# Side-chain swaps in an antibody Fv against the tail terminator

The site on the tail terminator posed a problem of mixed charge. Its helices and loops placed aspartates and a glutamate among arginines, with leucine, phenylalanine and proline supplying nonpolar patches. A charged binder side chain reaching for a partner there could also end up beside a charge of its own sign.

Target sequence: MSVDPADLVSSLAQHLDDLEFGFYRPTGPYPTDLDRPAVTLGKLPQNITSAVAINHYLTDPDVFTVEHNPLHLVQLLFREPGPDPRPVLRSERRAFRLLHTLTSGSWPGGVSPLSVTFSHAAPADPDDDGNWTKAANYHIRLNPGD

Starting antibody Fv: VH: QVQLQESGPGLVKPSETLSLTCTVSGFSVSNYVWHWVRQAPGKGLEWLGVINAGEPPKYNTPFTSRLTISVDTSKNQFSLKLSSVTAADTAVYYCARKDSGALLHWGQGTLVTVSS VL: EIVLTQSPDFQSVTPKEKVTITCRASQSRGADLHWYQQKPDQSPKLLIKHATELESGIPSRFSGSGSGTDFTLTINSLEAEDAATYYCQQRLTGRLTFGQGTKLEIK

Computed backbone of the complex, before any changes:
């Protein structure tokens, strides 16, 4: 029994909230007076500048021993206000310190990762609104057979 | 299963430092975020602060000058120190962990009495 | 600072009755409001999260409603074991705030 990618991204979003990295709300509009990044699924929110969006983009059965431990590829897209990239670099690094682990864990919704490893990141990307975005990709290996 | 157990002296003299420890079993203290909450006798619940290993703790505003929360990864524990206590600090102290947005996992609590 | 004000402070109730407890926030909180039950000499127990979501293992006679500033915990057909103090709780900006509590006693 494999974890549905939709459940995986929801579980990760709630986990980031439980770790006090950001604010995740499963349904309904987000408050605009947050003291931490909004954690969203799919797209960055239009009305909240500090945010991270979670996207699942691949289940890779061919990279490792797929029958036991599927590998899920997930992107975190960070956005922070400018005028320079330092805030978004700090947000990305903070997420790395909270998420990158070679030890197993337990996430909301019964998801049990064996490891969560940083893979690679894109350079910070400025926009005309004075914000910066940065994408960071993670590999999430799950326990077999759950 | 996750268990949280508070421990420390039950009696502390005024002006001294209250020191408590929460022992965590079932999970690594390094992988989660930990809260302290207290409850004075006959009163409501009061949040004290939160710590994530490797980040500075965050304290409730009235306590920022007196409260220290820390983590000891070698013992799988996190701790609370509250300096310059008075009788107003007499309370049951709980440790807790947030799960799915709310404080789901609580220790059983330990009473600390501040008395001469 | 967000203040949560519960009503009533105390209520004496009869088994099988419907009981309603309210929590008013001093500022709008959307649905970021949780309810806890605390029996004497026990730790708080989560009942409802995000205003309306019943926590796993909690009897269906408990329900939550509301958004913004006004929230309600409802117990349909009260049972004797529901005698306890009930707290609402919210978070904003990394702080958690509890209401003052509502104590229910069974007649």
């Amino acid at each position: 029994m494999s974890v549905d990618p939709a459940d995986l991204v929801s579980s990760l979003a709630q986990h980031l909230d439980d770790l006090e990295f950001g604010f995740y709300r499963p349904t309904g509009p987000y408050p605009t007076d947050l003291d931490r990044p909004a954690v969203t699924l799919g797209k960055l929110p239009q009305n909240i500048t500090s945010a991270v969006a979670i996207n699942h983009y691949l289940t890779d059965p061919d990279v490792f021993t797929v029958e036991h431990n599927p590998l899920h590829l997930v992107q975190l897209l960070f956005r922070e206000p400018g005028p320079d990239p330092r805030p978004v670099l700090r947000s990305e690094r903070r997420a790395f310190r909270l998420l990158h682990t070679l030890t197993s864990g337990s996430w909301p919704g019964g998801v049990s990762p064996l490891s969560v490893t940083f893979s690679h990141a894109a350079p910070a990307d400025p926009d005309d609104d004075g914000n910066w975005t940065k994408a960071a990709n993670y590999h999430i290996r799950l326990n077999p057979g759950d | 299963q996750v268990q949280l157990q508070e421990s420390g002296p039950g009696l502390v003299k005024p002006s001294e430092t209250l020191s408590l420890t929460c022992t965590v079993s079932g999970f690594s203290v390094s992988n989660y975020v930990w809260h302290w909450v207290r409850q004075a006798p006959g009163k409501g619940l009061e949040w004290l602060g939160v710590i994530n290993a490797g980040e500075p703790p965050k304290y409730n505003t009235p306590f920022t000058s007196r409260l220290t929360i820390s983590v000891d990864t070698s013992k799988n524990q996190f701790s609370l120190k509250l300096s310059s206590v008075t009788a107003a600090d007499t309370a049951v102290y709980y440790c807790a962990r947030k799960d799915s947005g709310a404080l789901l996992h609580w220790g059983q609590g330990t009473l600390v009495t501040v008395s001469s | 600072e967000i203040v949560l004000t519960q009503s009533p402070d105390f209520q004496s109730v009869t088994p099988k009755e419907k009981v309603t407890i309210t929590c008013r926030a001093s500022q709008s909180r959307g649905a970021d409001l949780h309810w806890y039950q605390q029996k004497p000499d026990q730790s708080p127990k989560l009942l409802i999260k995000h205003a309306t979501e019943l926590e796993s293992g909690i009897p269906s006679r408990f329900s939550g409603s509301g958004s913004g500033t006004d929230f309600t915990l409802t117990i349909n057909s009260l049972e004797a074991e529901d005698a306890a103090t009930y707290y609402c709780q919210q978070r904003l900006t990394g702080r958690l705030t509890f209401g003052q509590g509502t104590k229910l006693e069974i007649k």

All structures and outcomes here were computed from models of the interface, and none was measured. Numbering runs sequentially along each chain and follows no antibody scheme. Each candidate was made from the incumbent, the best design up to that point, and compared with it.

## Light-chain Gly30Ala

Light-chain Gly30Ala, in CDR-L1, gave a predicted gain and became the incumbent. Glycine had only grazed target Arg25, and alanine made no steady contact, so the position's own contacts did not explain the result. The binder shifted, however: heavy-chain Asn31 gained a hydrogen bond to the backbone of target Ser104, while light-chain salt bridges to target Asp33 and Arg25 disappeared.

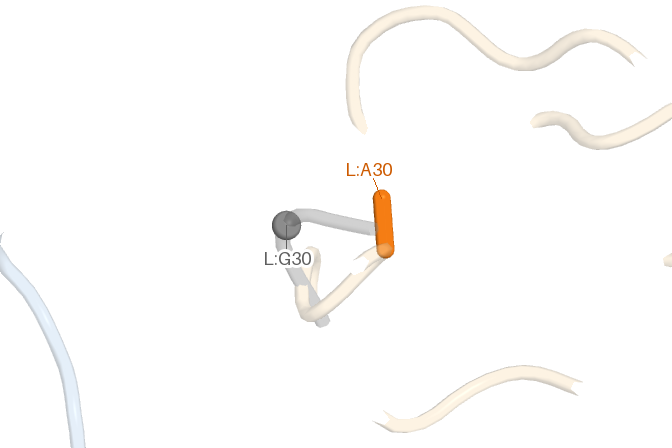
Light-chain Gly30Ala, with the old binder laid onto the new pose, the old residue gray and the new orange; target residues, blue in close-ups, were too distant to draw. Dashes in these pictures mark polar contacts in a single prediction; a bond that most other predictions lack is treated as absent in the text.

## Heavy-chain Gly54Val and light-chain Gly94Ile

Pairing heavy-chain Gly54Val with light-chain Gly94Ile brought a predicted gain, and both swaps were carried forward. The glycines had scarcely reached target Arg97 and Glu20, respectively. In a shifted pose, Val54 in CDR-H2 lay against target Arg97 and Leu98, its backbone hydrogen-bonded to Arg97. Ile94 in CDR-L3 rested on target Asp35 and Arg36, with a backbone hydrogen bond to Asp35. The larger side chains probably filled space that glycine left empty, but neither could be credited alone.

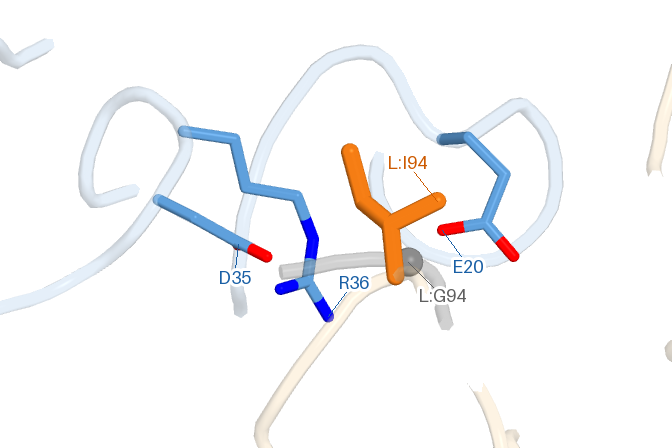
Light-chain Gly94Ile beside target Glu20, Asp35 and Arg36, with the old binder laid onto the new pose.

## Heavy-chain Glu55Leu and light-chain Ala30Trp

Heavy-chain Glu55Leu with light-chain Ala30Trp left the prediction about level, so the incumbent stayed. Leucine gave up the glutamate's salt bridge to target Arg94 but still leaned on that residue and also reached Leu98. Tryptophan covered target Pro29, Tyr30 and Pro31, whereas alanine had only brushed Arg25. Added nonpolar contact may have offset the lost charge pair.

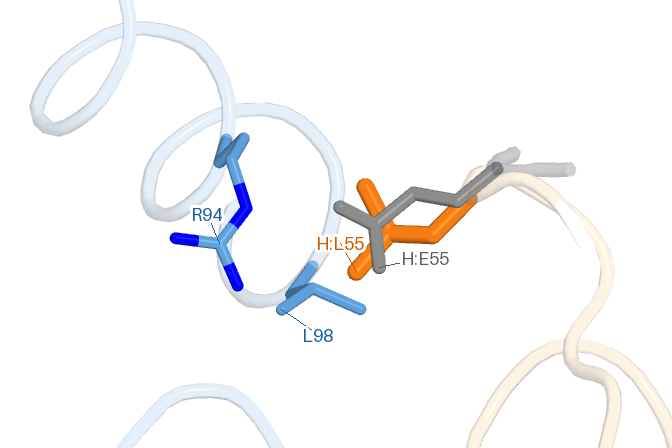
Heavy-chain Glu55Leu with target Arg94 and Leu98.

## Heavy-chain His35Asp

The heavy-chain swap His35Asp, in CDR-H1, caused a large predicted loss and was dropped. Histidine had made marginal contact with target Glu20, and aspartate held no steady contact. Elsewhere, heavy-chain Asn31 and Val54 lost their hydrogen bonds to target Thr103 and Arg97, although some new packing appeared. A carboxylate near target Glu20 may have been repelled, or the histidine may have supported the surrounding binder loops.

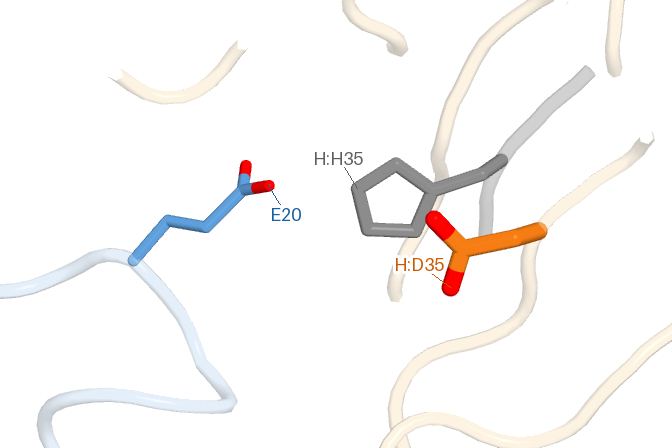
Heavy-chain His35Asp with target Glu20.

## Light-chain Ala30Gly

Restoring glycine through light-chain Ala30Gly made no appreciable predicted difference, and alanine was retained. Both residues merely skimmed target Arg25. The methyl group's earlier benefit therefore seemed to depend on context, fading once heavy-chain Val54 and light-chain Ile94 were present.

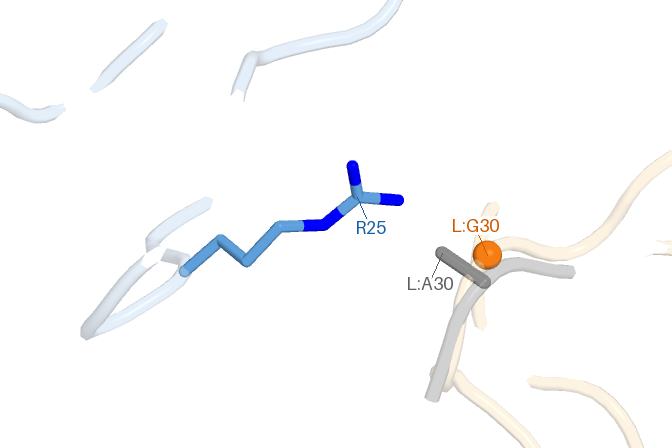
Light-chain Ala30Gly with target Arg25.

## Heavy-chain Lys98Glu and light-chain Asp32Tyr

The candidate combining heavy-chain Lys98Glu and light-chain Asp32Tyr suffered a large predicted loss and was set aside. Lys98, in CDR-H3, had formed salt bridges with target Asp17 and Glu20 and a hydrogen bond to the Asp17 backbone. Light-chain Asp32 had paired with target Arg25 and rested against Phe23.

The binder now adopted a different pose, in which the glutamate hardly reached target Gly105 and the tyrosine hydrogen-bonded to target His15 and Asp18. Reversing a charge that faced an acidic cluster was a plausible cause, though the two swaps were not separated.

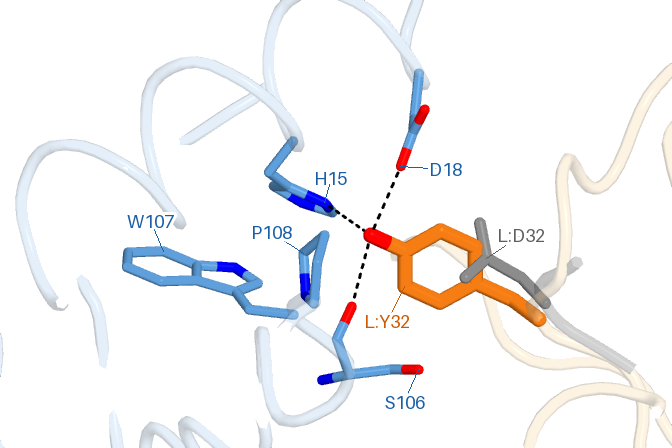
Light-chain Asp32Tyr with target His15, Asp18, Ser106, Trp107 and Pro108, the old binder laid onto the new pose.

## Heavy-chain Ser100Arg and light-chain Ile94Arg

Heavy-chain Ser100Arg plus light-chain Ile94Arg produced a large predicted loss, and neither was kept. Heavy-chain Arg100 preserved serine's backbone hydrogen bond to target Asp18 and extended to Pro108. The light-chain arginine kept the backbone bond to target Asp35 but came close to the target's own Arg94. The salt bridge from light-chain Asp32 to target Arg25 also vanished. Repulsion between arginines may have contributed, but either swap could have been responsible.

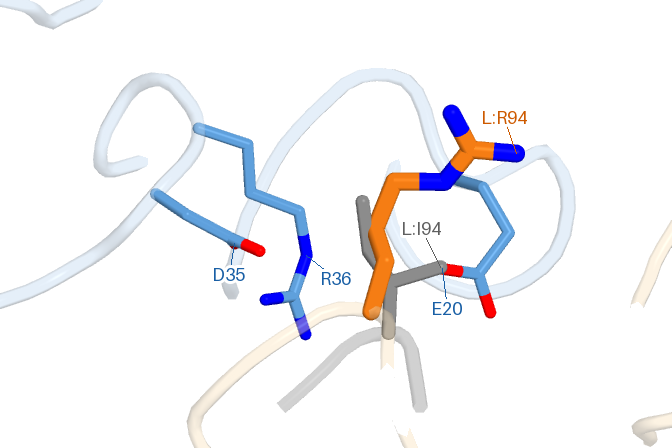
Light-chain Ile94Arg with target Glu20, Asp35 and Arg36.

## Light-chain Ile94Asn

With light-chain Ile94Asn the prediction was essentially unchanged, and isoleucine stayed. Asparagine lay against target Glu20 in place of isoleucine's contacts with Asp35 and Arg36. The light chain gained a salt bridge to target Asp33 and lost those to Arg25 and Asp17. The position evidently did not require a hydrophobic residue, perhaps because neighboring contacts could rearrange.

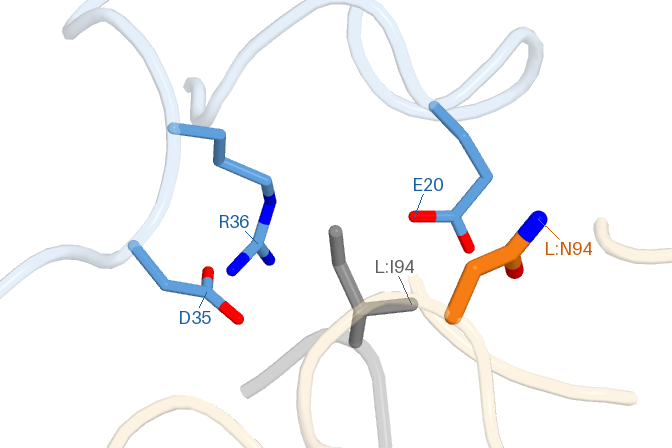
Light-chain Ile94Asn with target Glu20, Asp35 and Arg36.

## Light-chain Thr93Asn

Light-chain Thr93Asn yielded neither a predicted gain nor a loss and was not adopted. Threonine had been at the edge of contact with target Asp35 and Arg36, while asparagine made a backbone hydrogen bond to Asp35. Light-chain Asp32 switched from target Arg25 to Arg36, and light-chain Arg91 from target Asp17 to Glu20 and Asp35. These exchanges of salt-bridge partners apparently balanced out.

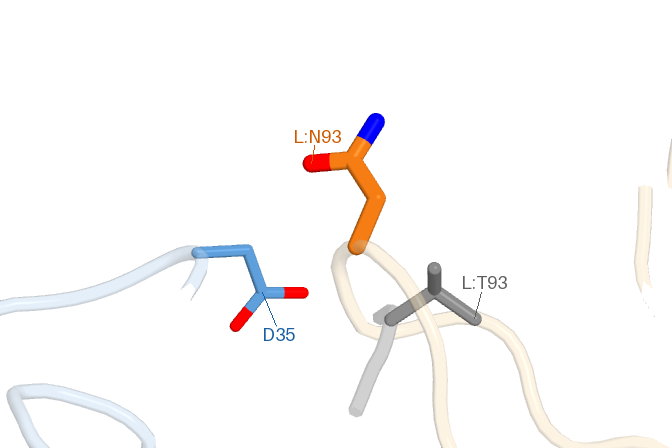
Light-chain Thr93Asn with target Asp35, the old binder laid onto the new pose.

## Light-chain Leu92Tyr

The light-chain Leu92Tyr candidate roughly tied with the incumbent, which remained in place. Leucine had sat against target Phe23 and Pro31. Tyrosine instead contacted target Pro31, Asp33 and Leu34, hydrogen-bonding to Asp33 and keeping the backbone bond to Arg36. Polar groups must shed water to pair up, which may explain why the new bonds brought no predicted gain.

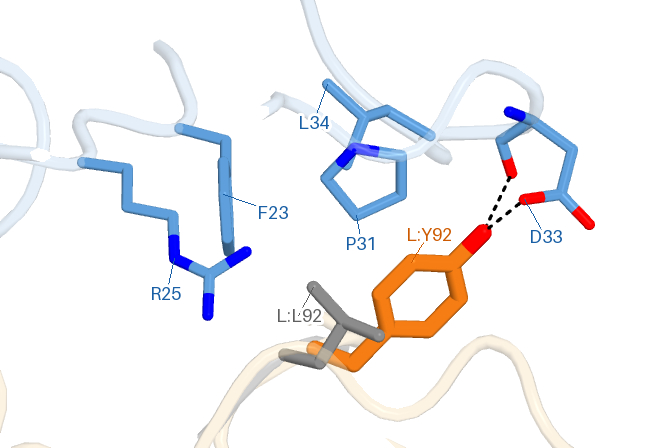
Light-chain Leu92Tyr with target Phe23, Arg25, Pro31, Asp33 and Leu34.

## Heavy-chain Asn31Thr and light-chain Leu92Met

Together, heavy-chain Asn31Thr and light-chain Leu92Met were predicted to be neutral and were not carried forward. Threonine lost asparagine's hydrogen bond to target Thr103 and only brushed Leu19. Methionine reproduced leucine's contacts with target Phe23, Pro31 and Arg36. Unless methionine compensated for it, the lost bond probably mattered little.

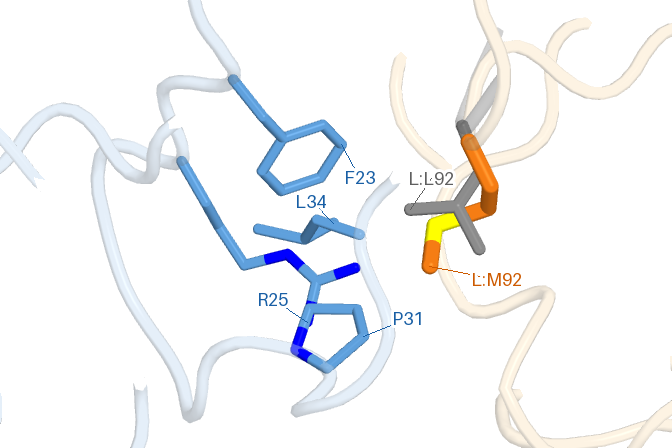
Light-chain Leu92Met with target Phe23, Arg25, Pro31 and Leu34.

## Heavy-chain Ser100Asp

Heavy-chain Ser100Asp left the prediction much as it was, so serine remained. The backbone hydrogen bond to target Asp18 persisted, and aspartate added contact with target Pro108. An acid was probably tolerated near this acidic helix because the bond ran through the binder's main chain.

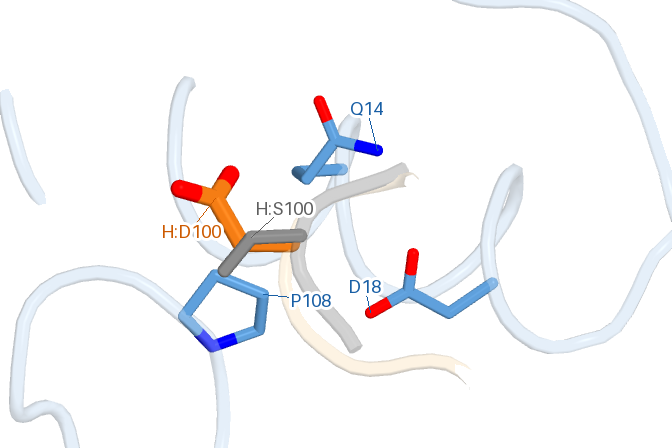
Heavy-chain Ser100Asp with target Gln14, Asp18 and Pro108.

## Heavy-chain Ser100Lys and Gly101Asp

The adjacent heavy-chain swaps Ser100Lys and Gly101Asp led to a large predicted loss and were discarded. Both positions kept their backbone bonds to target Asp18, and lysine reached Pro108. However, the new aspartate sat near target Asp17, and light-chain Arg91 lost its hydrogen bond to the backbone of target Tyr24. Charge repulsion or the loss of glycine's flexibility could explain the result. Lysine could not be excluded, since both candidates with a positive residue at heavy-chain position 100 fared badly.

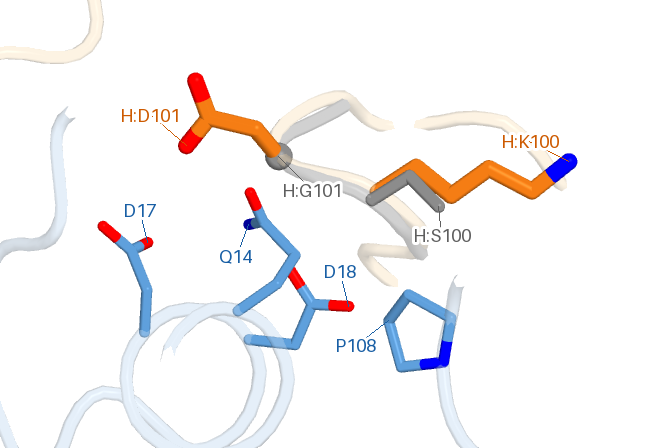
Heavy-chain Gly101Asp and Ser100Lys with target Gln14, Asp17, Asp18 and Pro108.

## Light-chain Leu92Lys

Light-chain Leu92Lys had little predicted effect and did not displace the incumbent. Lysine traded leucine's contact with target Phe23 for a salt bridge to Asp33, while retaining Pro31 and the backbone bond to Arg36. Every residue tried here shared those last features, which may account for the position's tolerance.

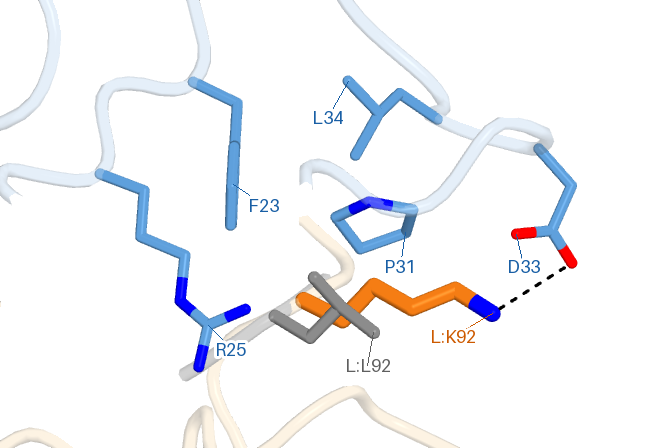
Light-chain Leu92Lys with target Phe23, Arg25, Pro31, Asp33 and Leu34.

## Heavy-chain Val33Ala

Heavy-chain Val33Ala, in CDR-H1, delivered a predicted gain and became the incumbent. Alanine rested on target Leu19 just as valine had. Meanwhile, heavy-chain Asn52 gained a hydrogen bond to the backbone of target Leu19 and contact with Leu98, and heavy-chain Lys58 no longer lay near the like charge of target Arg94. The smaller side chain may have let CDR-H2 settle more favorably.

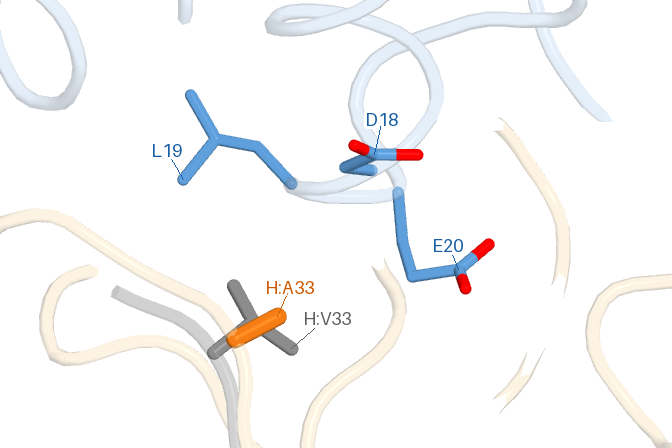
Heavy-chain Val33Ala with target Asp18, Leu19 and Glu20.

## Light-chain Thr93Ser

After light-chain Thr93Ser the prediction held steady, and threonine was kept. Serine turned a glancing contact with target Asp35 into a hydrogen bond, and light-chain Ile94 picked up contact with target Glu20. As with asparagine here, an added bond to Asp35 seemed to be worth little.

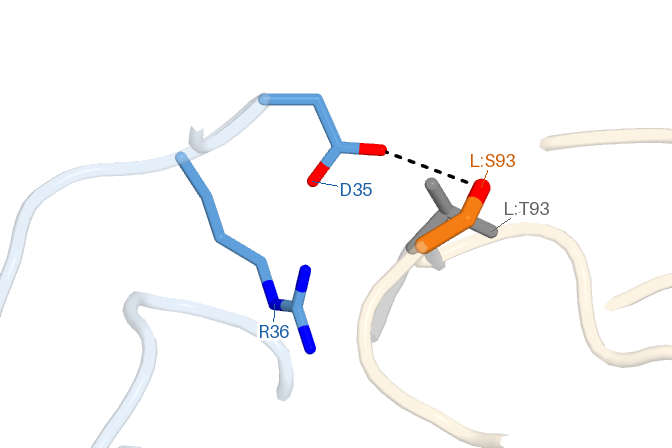
Light-chain Thr93Ser with target Asp35 and Arg36.

## Heavy-chain Ser100Thr

Heavy-chain Ser100Thr came out about even with the incumbent and was not taken up. Threonine maintained the backbone bond to target Asp18 and added contact with Gln14, while heavy-chain Lys98 lost its hydrogen bond to the backbone of target Asp17. These small changes may have cancelled.

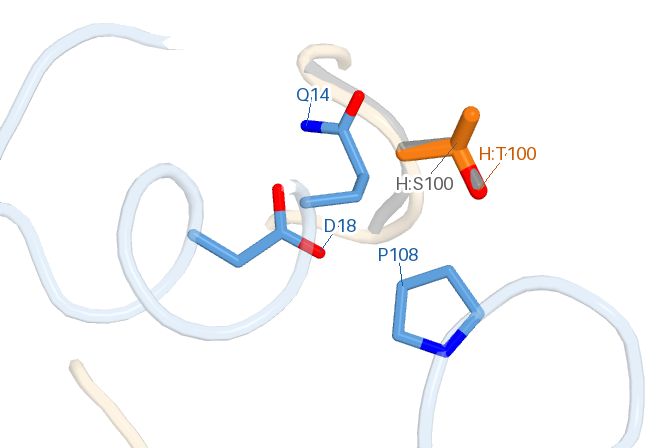
Heavy-chain Ser100Thr with target Gln14, Asp18 and Pro108.

## Heavy-chain Val33Ala and Gly54Val with light-chain Gly30Ala and Gly94Ile

The best design overall: VH: QVQLQESGPGLVKPSETLSLTCTVSGFSVSNYAWHWVRQAPGKGLEWLGVINAVEPPKYNTPFTSRLTISVDTSKNQFSLKLSSVTAADTAVYYCARKDSGALLHWGQGTLVTVSS VL: EIVLTQSPDFQSVTPKEKVTITCRASQSRAADLHWYQQKPDQSPKLLIKHATELESGIPSRFSGSGSGTDFTLTINSLEAEDAATYYCQQRLTIRLTFGQGTKLEIK

These four swaps together gave a large predicted gain over the start, with a confidently modelled interface.

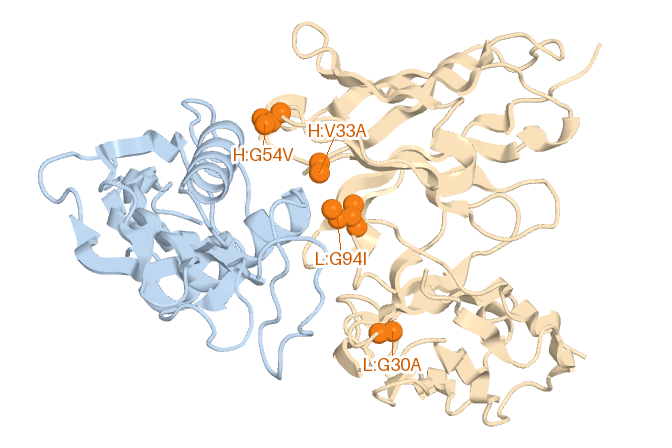
The whole final complex, with the target pale blue, the binder pale orange and the side chains that differ from the start as orange spheres.

## What the predictions favored

At the target's acidic stretch of Asp17, Asp18 and Glu20, the predictions favored retaining positive side chains at heavy-chain Lys98 and light-chain Arg91, alongside backbone hydrogen bonds from heavy-chain positions 100 and 101. Serine, threonine or aspartate served at 100, with glycine at 101. Near target Leu19, Arg97 and Leu98, they favored a small heavy-chain Ala33, with heavy-chain Asn52 and Val54 supplying hydrogen bonds and packing. The valine's benefit was seen only jointly with light-chain Ile94.

Light-chain positions 92 to 94 were more permissive: leucine, methionine, tyrosine or lysine suited 92, small polar residues suited 93, and isoleucine or asparagine suited 94. Extra polar contacts at 92 and 93 brought no predicted gain.

The clearest swap to avoid was heavy-chain His35Asp. On the less direct evidence of paired swaps, the predictions also disfavored acids at heavy-chain 98 or 101, long positive side chains at heavy-chain 100, arginine at light-chain 94 and tyrosine at light-chain 32. Overall, they favored keeping the charge pairing at the acidic stretch and refining the fit around it with modestly sized nonpolar side chains.